The target is a GAF domain-containing protein from Actinoplanes, possibly a single domain of it: MMLLEERPRVAFAPHDRLLDVARLGLDHEEPRPYLQDIVDQLAGRLGAPFALIDVLLDGAQVFLAGHGPLPPWIAEAGGTPIEWAFCRPFLTVRQPRIVRDLSEDPMWRDTRLVKVEGARAYIGVPLISHRGHVIGGLCAVDVVPRDFPAEAIAMMESLATEVIDRIESRVAAGG

The starting design is a 70-residue minibinder: LTEDIREFAVSLLEITTERFESTPDEDLRPEARIMFRQITVAKRALRHAPLDEIRRAVDRLEAKIRERLS

Folding the sequences together gives this model.
Amino acid sequence: MMLLEERPRVAFAPHDRLLDVARLGLDHEEPRPYLQDIVDQLAGRLGAPFALIDVLLDGAQVFLAGHGPLPPWIAEAGGTPIEWAFCRPFLTVRQPRIVRDLSEDPMWRDTRLVKVEGARAYIGVPLISHRGHVIGGLCAVDVVPRDFPAEAIAMMESLATEVIDRIESRVAAGG
Amino acid sequence: LTEDIREFAVSLLEITTERFESTPDEDLRPEARIMFRQITVAKRALRHAPLDEIRRAVDRLEAKIRERLS
């Protein structure tokens, strides 16, 4: 039982990014039905069993909305270790990512999401706040290797803009 | 499953503790919102495993943060 002393820390964000996450109210556990149609639409348009909107904290990703069933303990927790977040690379390179098979990547192949839950194909775009911070990602995941089409990126970036606009407008309306 | 939850909860506890200890007073109130969210994630994950000592450590961290904010 030596895991904590040897685990890499995944904390790329300065305080300003996490303060922005908090400004957006994304630290609150609340249903976000206003985002559900976006993940449902994405899953349907790509024919993928899963689509997710996540937020990257210090040590966890937390899900704002999702299409597809999550394992019960993940659904209860509302998140996973940040080390399992396929969108985590957006914290350093804010470019869309398409991965045919996560099980062939040493970064992901030993995570529970790949080994046990069977995640294989991934397509994702970063969620960038109006202040310019990456807060998380919008993605689709499939349980078989597949070549998600690169032309889907433009549609996903439009959906990601809509996600951010809806989140930001609710902060402005409440503030 | 229990070992995945242990690793997750202990990682969140340590990361949140380090953030708490490194946050100056002037920034603590806004930063604490993220700390509490991570604590909540840990607590909810711990409902799926018999990890009482870790659960108590998470509760102690939460109390320390609330005390400093008061």

The site on the target has a largely nonpolar patch around W73, A77, P81 and W84, and a loop running from L57 to G59. Beyond the loop lies a helical stretch from H15 to A22, followed by the acidic D27 and E29. The binder meets this surface with its first and second helices.

All structures here are computed, and every verdict on binding comes from a prediction about the interface, not from a measurement. Each mutant makes one change to the best design so far, called the template.

## Mutant R33F

Q: In helix 2, the binder's R33 lies against the target's A22 and D27, hydrogen-bonding to the A22 backbone and forming a salt bridge with D27. Does R33F leave predicted binding intact?

A: No, it is predicted to impair binding, so the starting design remains the template. Phenylalanine rests on the same target residues but makes neither the hydrogen bond nor the salt bridge. A backbone carbonyl and a carboxylate both favor a hydrogen-bond donor, and the likely problem is that the ring offers none.

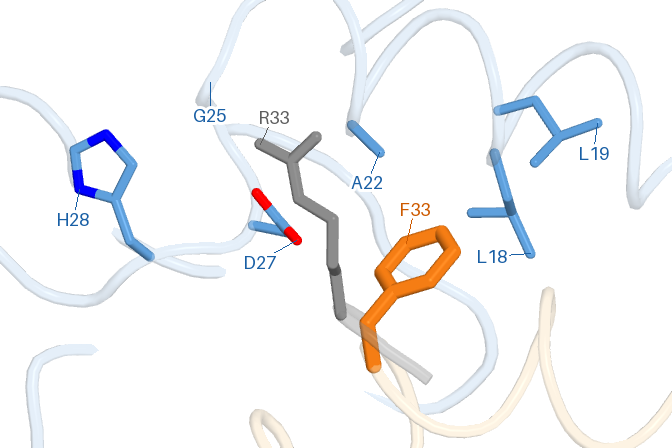
R33F beside the target's A22 and D27, with the old side chain in gray, the new one in orange and target residues in blue. Here and below, any dashes link polar atoms that lie close in one sampled model; only those that persist from model to model count as bonds in the text.

## Mutant R19Q

Q: The binder's R19, in helix 1, hydrogen-bonds to the target's H15 and forms a salt bridge with its D58. Is binding lost in the model with R19Q?

A: No, the model shows a gain, and R19Q enters the template. Glutamine trades the salt bridge for a hydrogen bond to D58, lets go of H15 and touches the target's F12. Further along the helix, the binder's F8 leaves the target's A60 and G79 and reaches A77 and W84, while the binder's S11 meets the target's P81. A shorter, neutral side chain may let helix 1 settle more comfortably on the nonpolar patch.

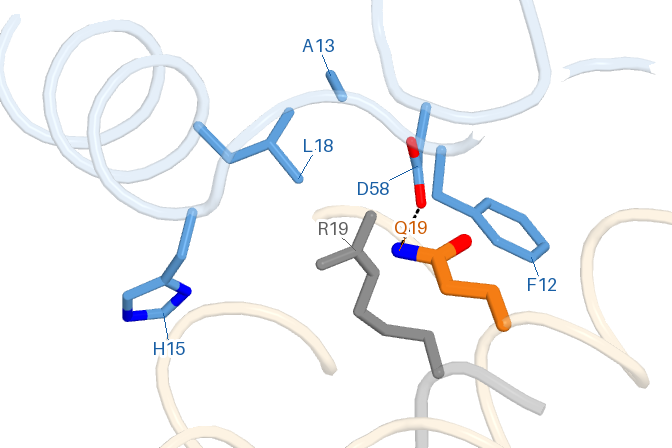
R19Q with the target's F12, H15 and D58.

## Mutant L12I

Q: The binder's L12, in helix 1, now sits against the target's A60 and P81. Is the L12I version predicted to be a better binder than the template?

A: No, they are predicted to be on par, and L12 stays. Isoleucine keeps P81 but loses A60, while small contacts come and go elsewhere. Both side chains are nonpolar and equal in size, which is probably enough at this position.

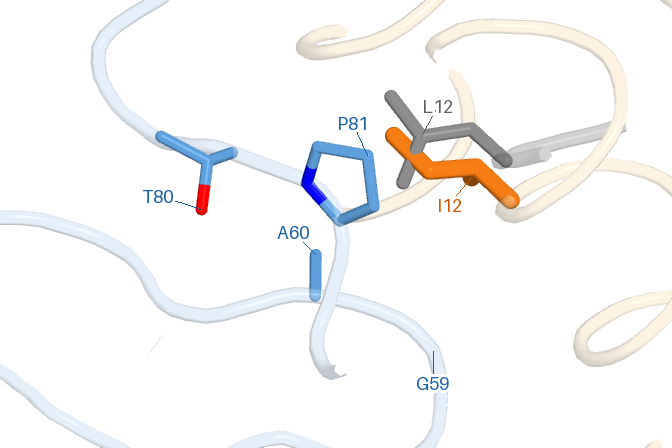
L12I near the target's A60 and P81.

## Mutant R44V

Q: The binder's R44, in helix 2, forms a salt bridge with the target's E29 and lies along its E76 and A77. Does R44V leave modelled binding intact?

A: No, modelled binding suffers, and the change is dropped. Valine still touches E76 and A77 but cannot reach E29. The binder's F8 and V41 also lose the target's A77, and the binder's H48 no longer packs against E76. A short hydrocarbon probably makes a poor neighbor for the glutamates, which favor a polar partner.

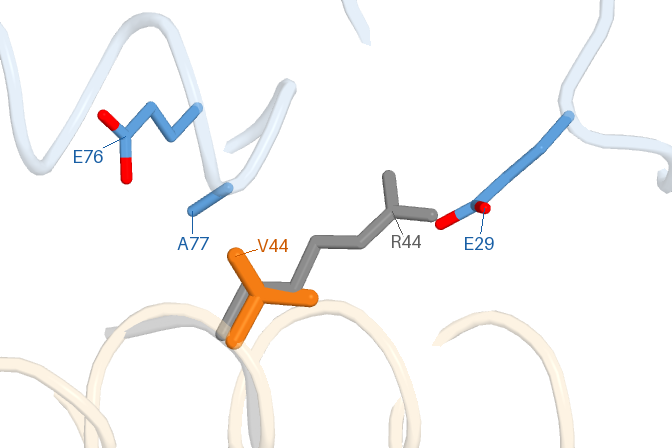
R44V among the target's E29, E76 and A77.

## Mutant D27L

Q: Early in helix 2, the binder's D27 touches the target's H15 and hydrogen-bonds to it. Is predicted binding lost with D27L?

A: Yes, predicted binding declines sharply, and the template is unchanged. The binder shifts on the target, the leucine finds no lasting partner, and the binder's R37 loses the target's H28. A nonpolar side chain appears to be a poor match beside H15, although with the whole pose moving, the damage cannot be pinned on one bond.

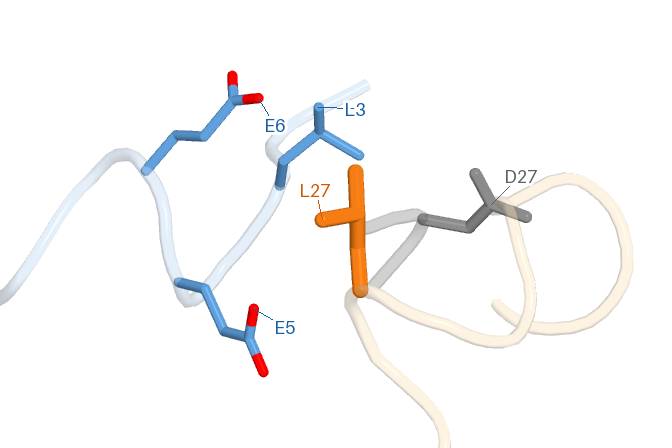
D27L with the old binder laid onto the new pose, showing the target's L3, E5 and E6.

## Mutant E18R

Q: The binder's E18, in helix 1, touches the target's F12. Does the model rate the E18R version a better binder than the template?

A: No, it rates them about equally, so E18 is kept. Arginine makes no consistent contact with the target. Reversing the charge and giving up F12 have little effect, which suggests that this position is peripheral to the interface.

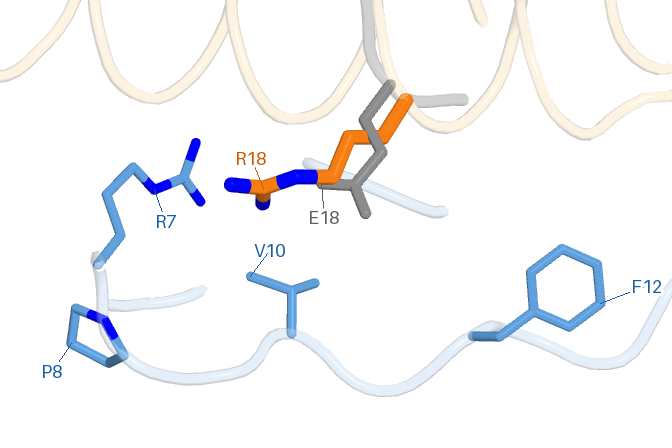
E18R near the target's V10 and F12.

## Mutant F8I

Q: From helix 1, the binder's F8 covers the target's W73, A77, T80, P81 and W84. Is F8I expected to leave binding intact?

A: No, it is expected to weaken binding, and F8 stays. Isoleucine holds W73, P81 and W84 but misses A77 and T80. The binder's I5 also comes away from W73, and some helix 2 contacts rearrange. Isoleucine branches right next to the backbone, and that shape may sit awkwardly in the helix or against this patch.

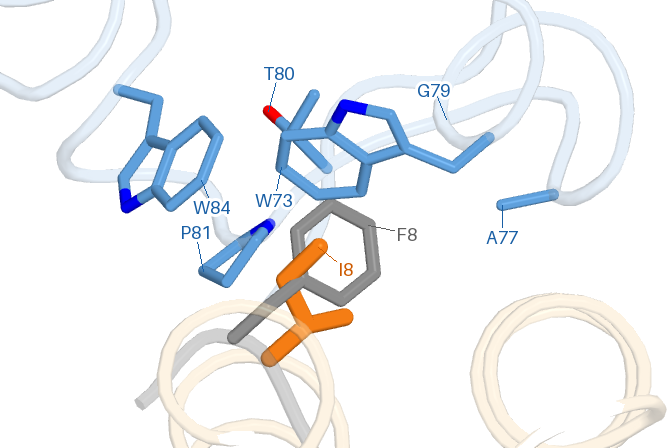
F8I at the target's W73, A77, T80, P81 and W84.

## Mutant A45F

Q: The binder's A45, in helix 2, touches the target's W73. Is computed binding lost with A45F?

A: No, computed binding is preserved, but with no clear gain the template keeps A45. The new ring spreads across the target's W73, A77, T80, P81 and W84, the same patch that the binder's F8 uses. Meanwhile F8 loses W73 and A77, and the binder's I5 loses W73. The rings seem to compete for one surface, so the added bulk largely replaces existing packing.

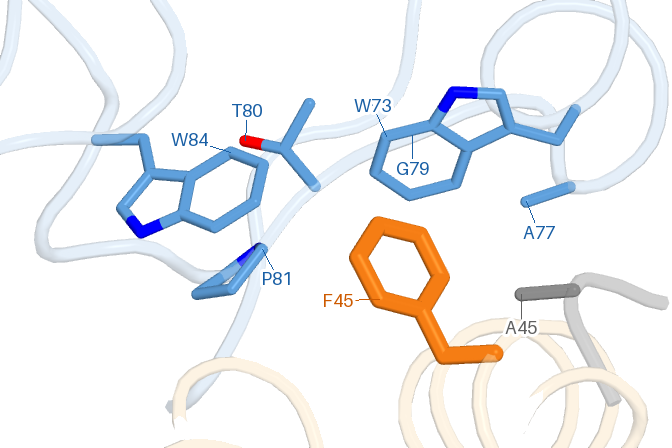
A45F at the target's W73, A77, P81 and W84.

## Mutant I15M

Q: The binder's I15, in helix 1, rests against G59 in the target's loop. Is the I15M version a better predicted binder than the template?

A: No, it is a far poorer one in the prediction, and the change is rejected. The model cannot place this mutant on the target with confidence, so there are no reliable new contacts to read. One possibility is that the longer methionine crowds the loop, where glycine lets the target's backbone come very close.

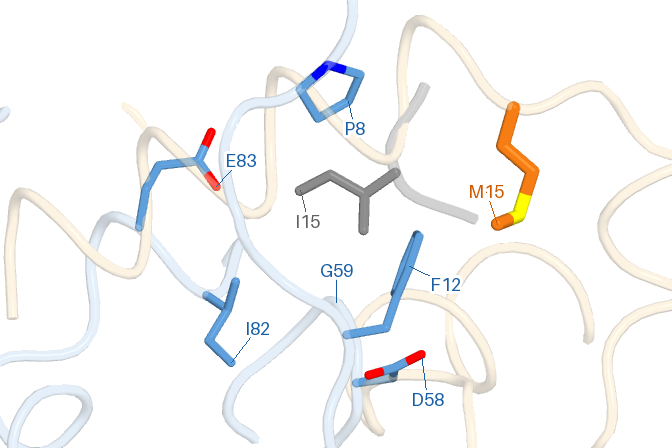
I15M laid onto the earlier design's pose, near the target's D58 and G59.

## Mutant I15S

Q: The binder's I15 is still in place against the target's G59. Does I15S leave predicted binding intact?

A: Yes, and it is predicted to improve it, so I15S joins R19Q in the template. Serine only grazes the target's D58 and G59. In helix 2, the binder's R33 regains its contact and backbone hydrogen bond with the target's A22. The binder's I34 moves from the target's D27 to L18, and the binder's R37 loses the target's H28. Taken with the methionine result, this suggests that the loop needs room, and that a small side chain lets the rest of the binder seat better.

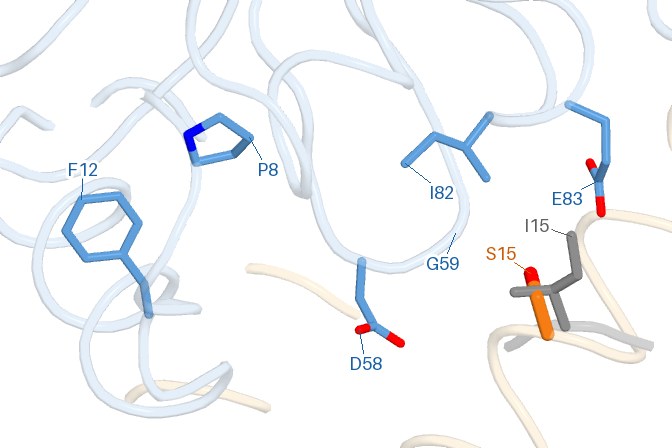
I15S near the target's D58 and G59.

## Mutant V41N

Q: The binder's V41, in helix 2, nestles against the target's A77 and G79. Does the model lose binding with V41N?

A: Yes, modelled binding declines, and V41 is retained. Asparagine only brushes the target's A60, V62, A77, G78 and G79, and a few new contacts elsewhere do not compensate. The likely cost is a polar amide placed among small, nonpolar residues without a good hydrogen-bond partner.

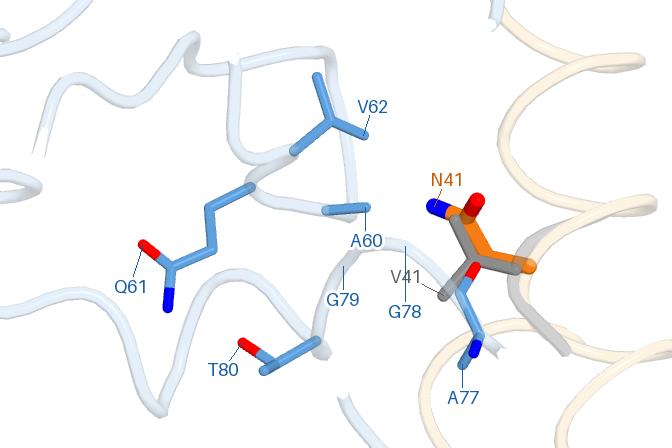
V41N among the target's A60, V62, A77, G78 and G79.

## Mutant D27Q

Q: The binder's D27 still lies against the target's H15 and hydrogen-bonds to it. Is the D27Q version expected to bind better than the template?

A: No, they are expected to be on par, and the aspartate stays. Glutamine touches H15 without the hydrogen bond. The binder's R33 also stops packing on the target's A22, and the binder's R37 loses a hydrogen bond to the backbone of the target's D27. Neither the charge nor the bond to H15 seems essential, then. Polarity may be what separates glutamine from leucine here, though leucine was tried on an earlier template.

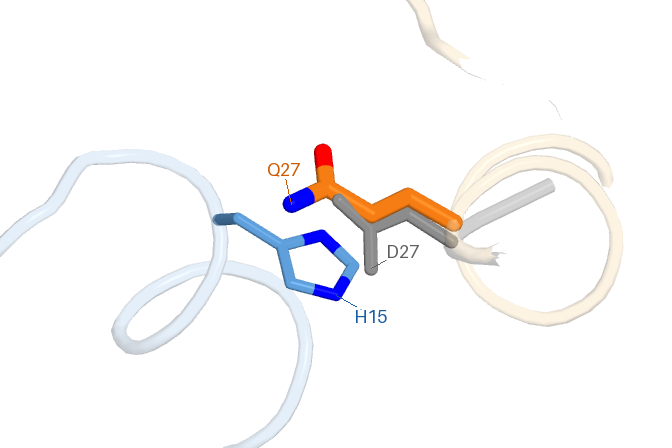
D27Q beside the target's H15.

## Mutant I5M

Q: Near the start of helix 1, the binder's I5 leans on the target's W73. Does I5M leave computed binding intact?

A: Yes, computed binding is essentially untouched, and the template keeps I5. Methionine leans on W73 too, so either nonpolar side chain apparently serves. The binder's H48 loses its contacts with the target's W73 and E76, which hints that they contribute little.

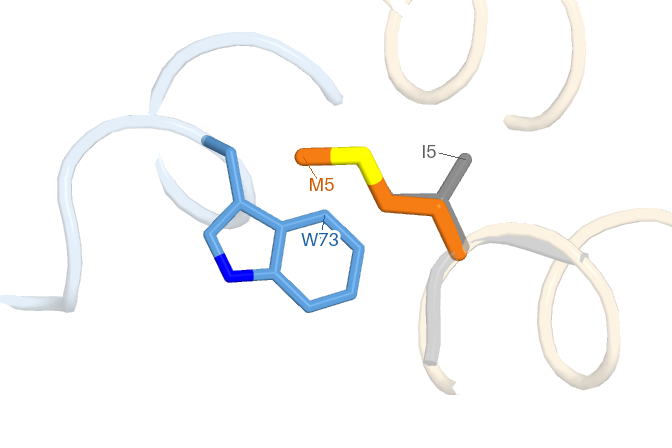
I5M beside the target's W73.

## Mutant R44H

Q: The binder's R44 still forms its salt bridge with the target's E29 and lies along E76 and A77. Is predicted binding lost with R44H?

A: No, it is preserved in the prediction, though not improved, so R44 stays. Histidine keeps E76 and A77 and hydrogen-bonds to E29. Since valine fared worse and offered E29 nothing, this position probably needs a polar link to the glutamate, and a full salt bridge is optional.

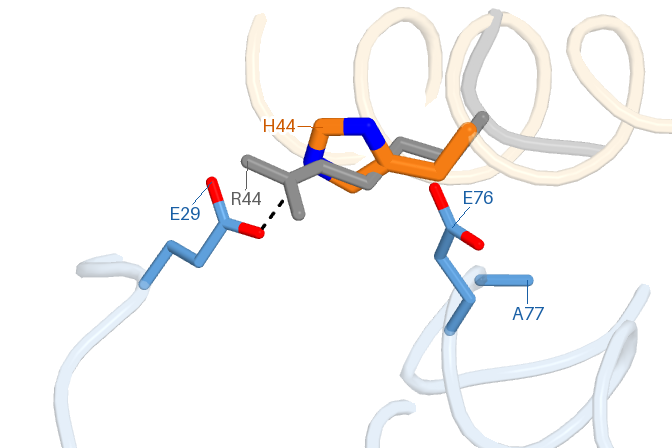
R44H among the target's E29, E76 and A77.

## Mutant F8L

Q: The binder's F8 still spans the target's W73, A77, T80, P81 and W84. Is the F8L version a better binder than the template in the model?

A: No, the model puts them level, and F8 is kept. Leucine touches W73, P81 and W84, just as isoleucine did, so losing A77 and T80 cannot alone explain why isoleucine did worse. Leucine branches further from the backbone and suits a helix better, which may be the difference. New contacts may also help, from the binder's D4 to the target's W73 and from the binder's E7 to the target's W84 and R112.

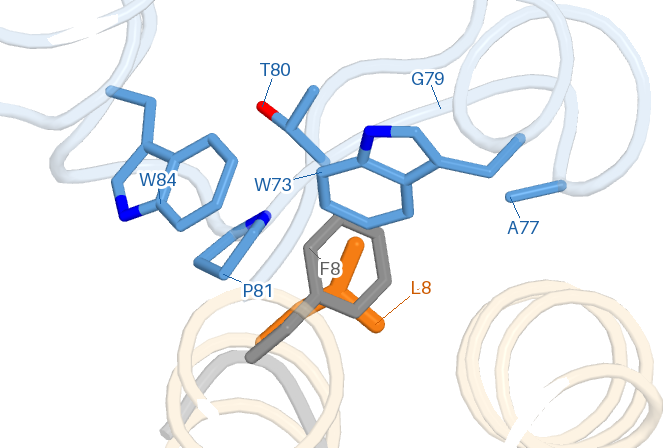
F8L at the target's W73, P81 and W84.

## What this target wants

The best design carries R19Q and I15S and is predicted to bind far better than the start, with a confidently modelled interface: LTEDIREFAVSLLESTTEQFESTPDEDLRPEARIMFRQITVAKRALRHAPLDEIRRAVDRLEAKIRERLS

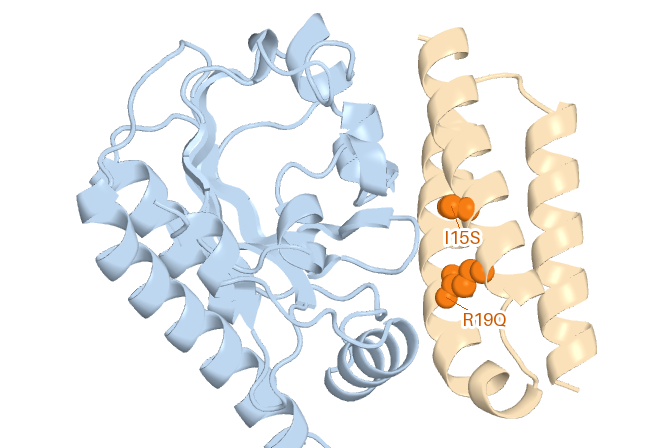
The whole final complex, with the target in pale blue, the binder in pale orange and the changed side chains, S15 and Q19, as orange spheres.

On the target's W73, P81 and W84 patch, the predictions favor phenylalanine or leucine at binder position 8, flanked by nonpolar residues at 5 and 12. Valine suits binder position 41, against the target's A77 and G79. Beside the target's D58 and G59, they favor a small serine at binder position 15 and glutamine over arginine at 19.

Helix 2 of the binder supplies much of the polar pairing. The predictions favor arginine at 33 for the target's A22 backbone and D27, arginine or histidine at 44 for the target's E29, and a polar residue at 27 beside the target's H15. The binder's I34, R37 and Q38 gather around the target's L57, and the binder's E31 hydrogen-bonds to H15, but these were never changed, so their importance is untested.

In the binder, the predictions argue against methionine at 15, isoleucine at 8, asparagine at 41, and nonpolar replacements at 27, 33 and 44. They show no benefit from a second ring at 45, where the patch is already occupied.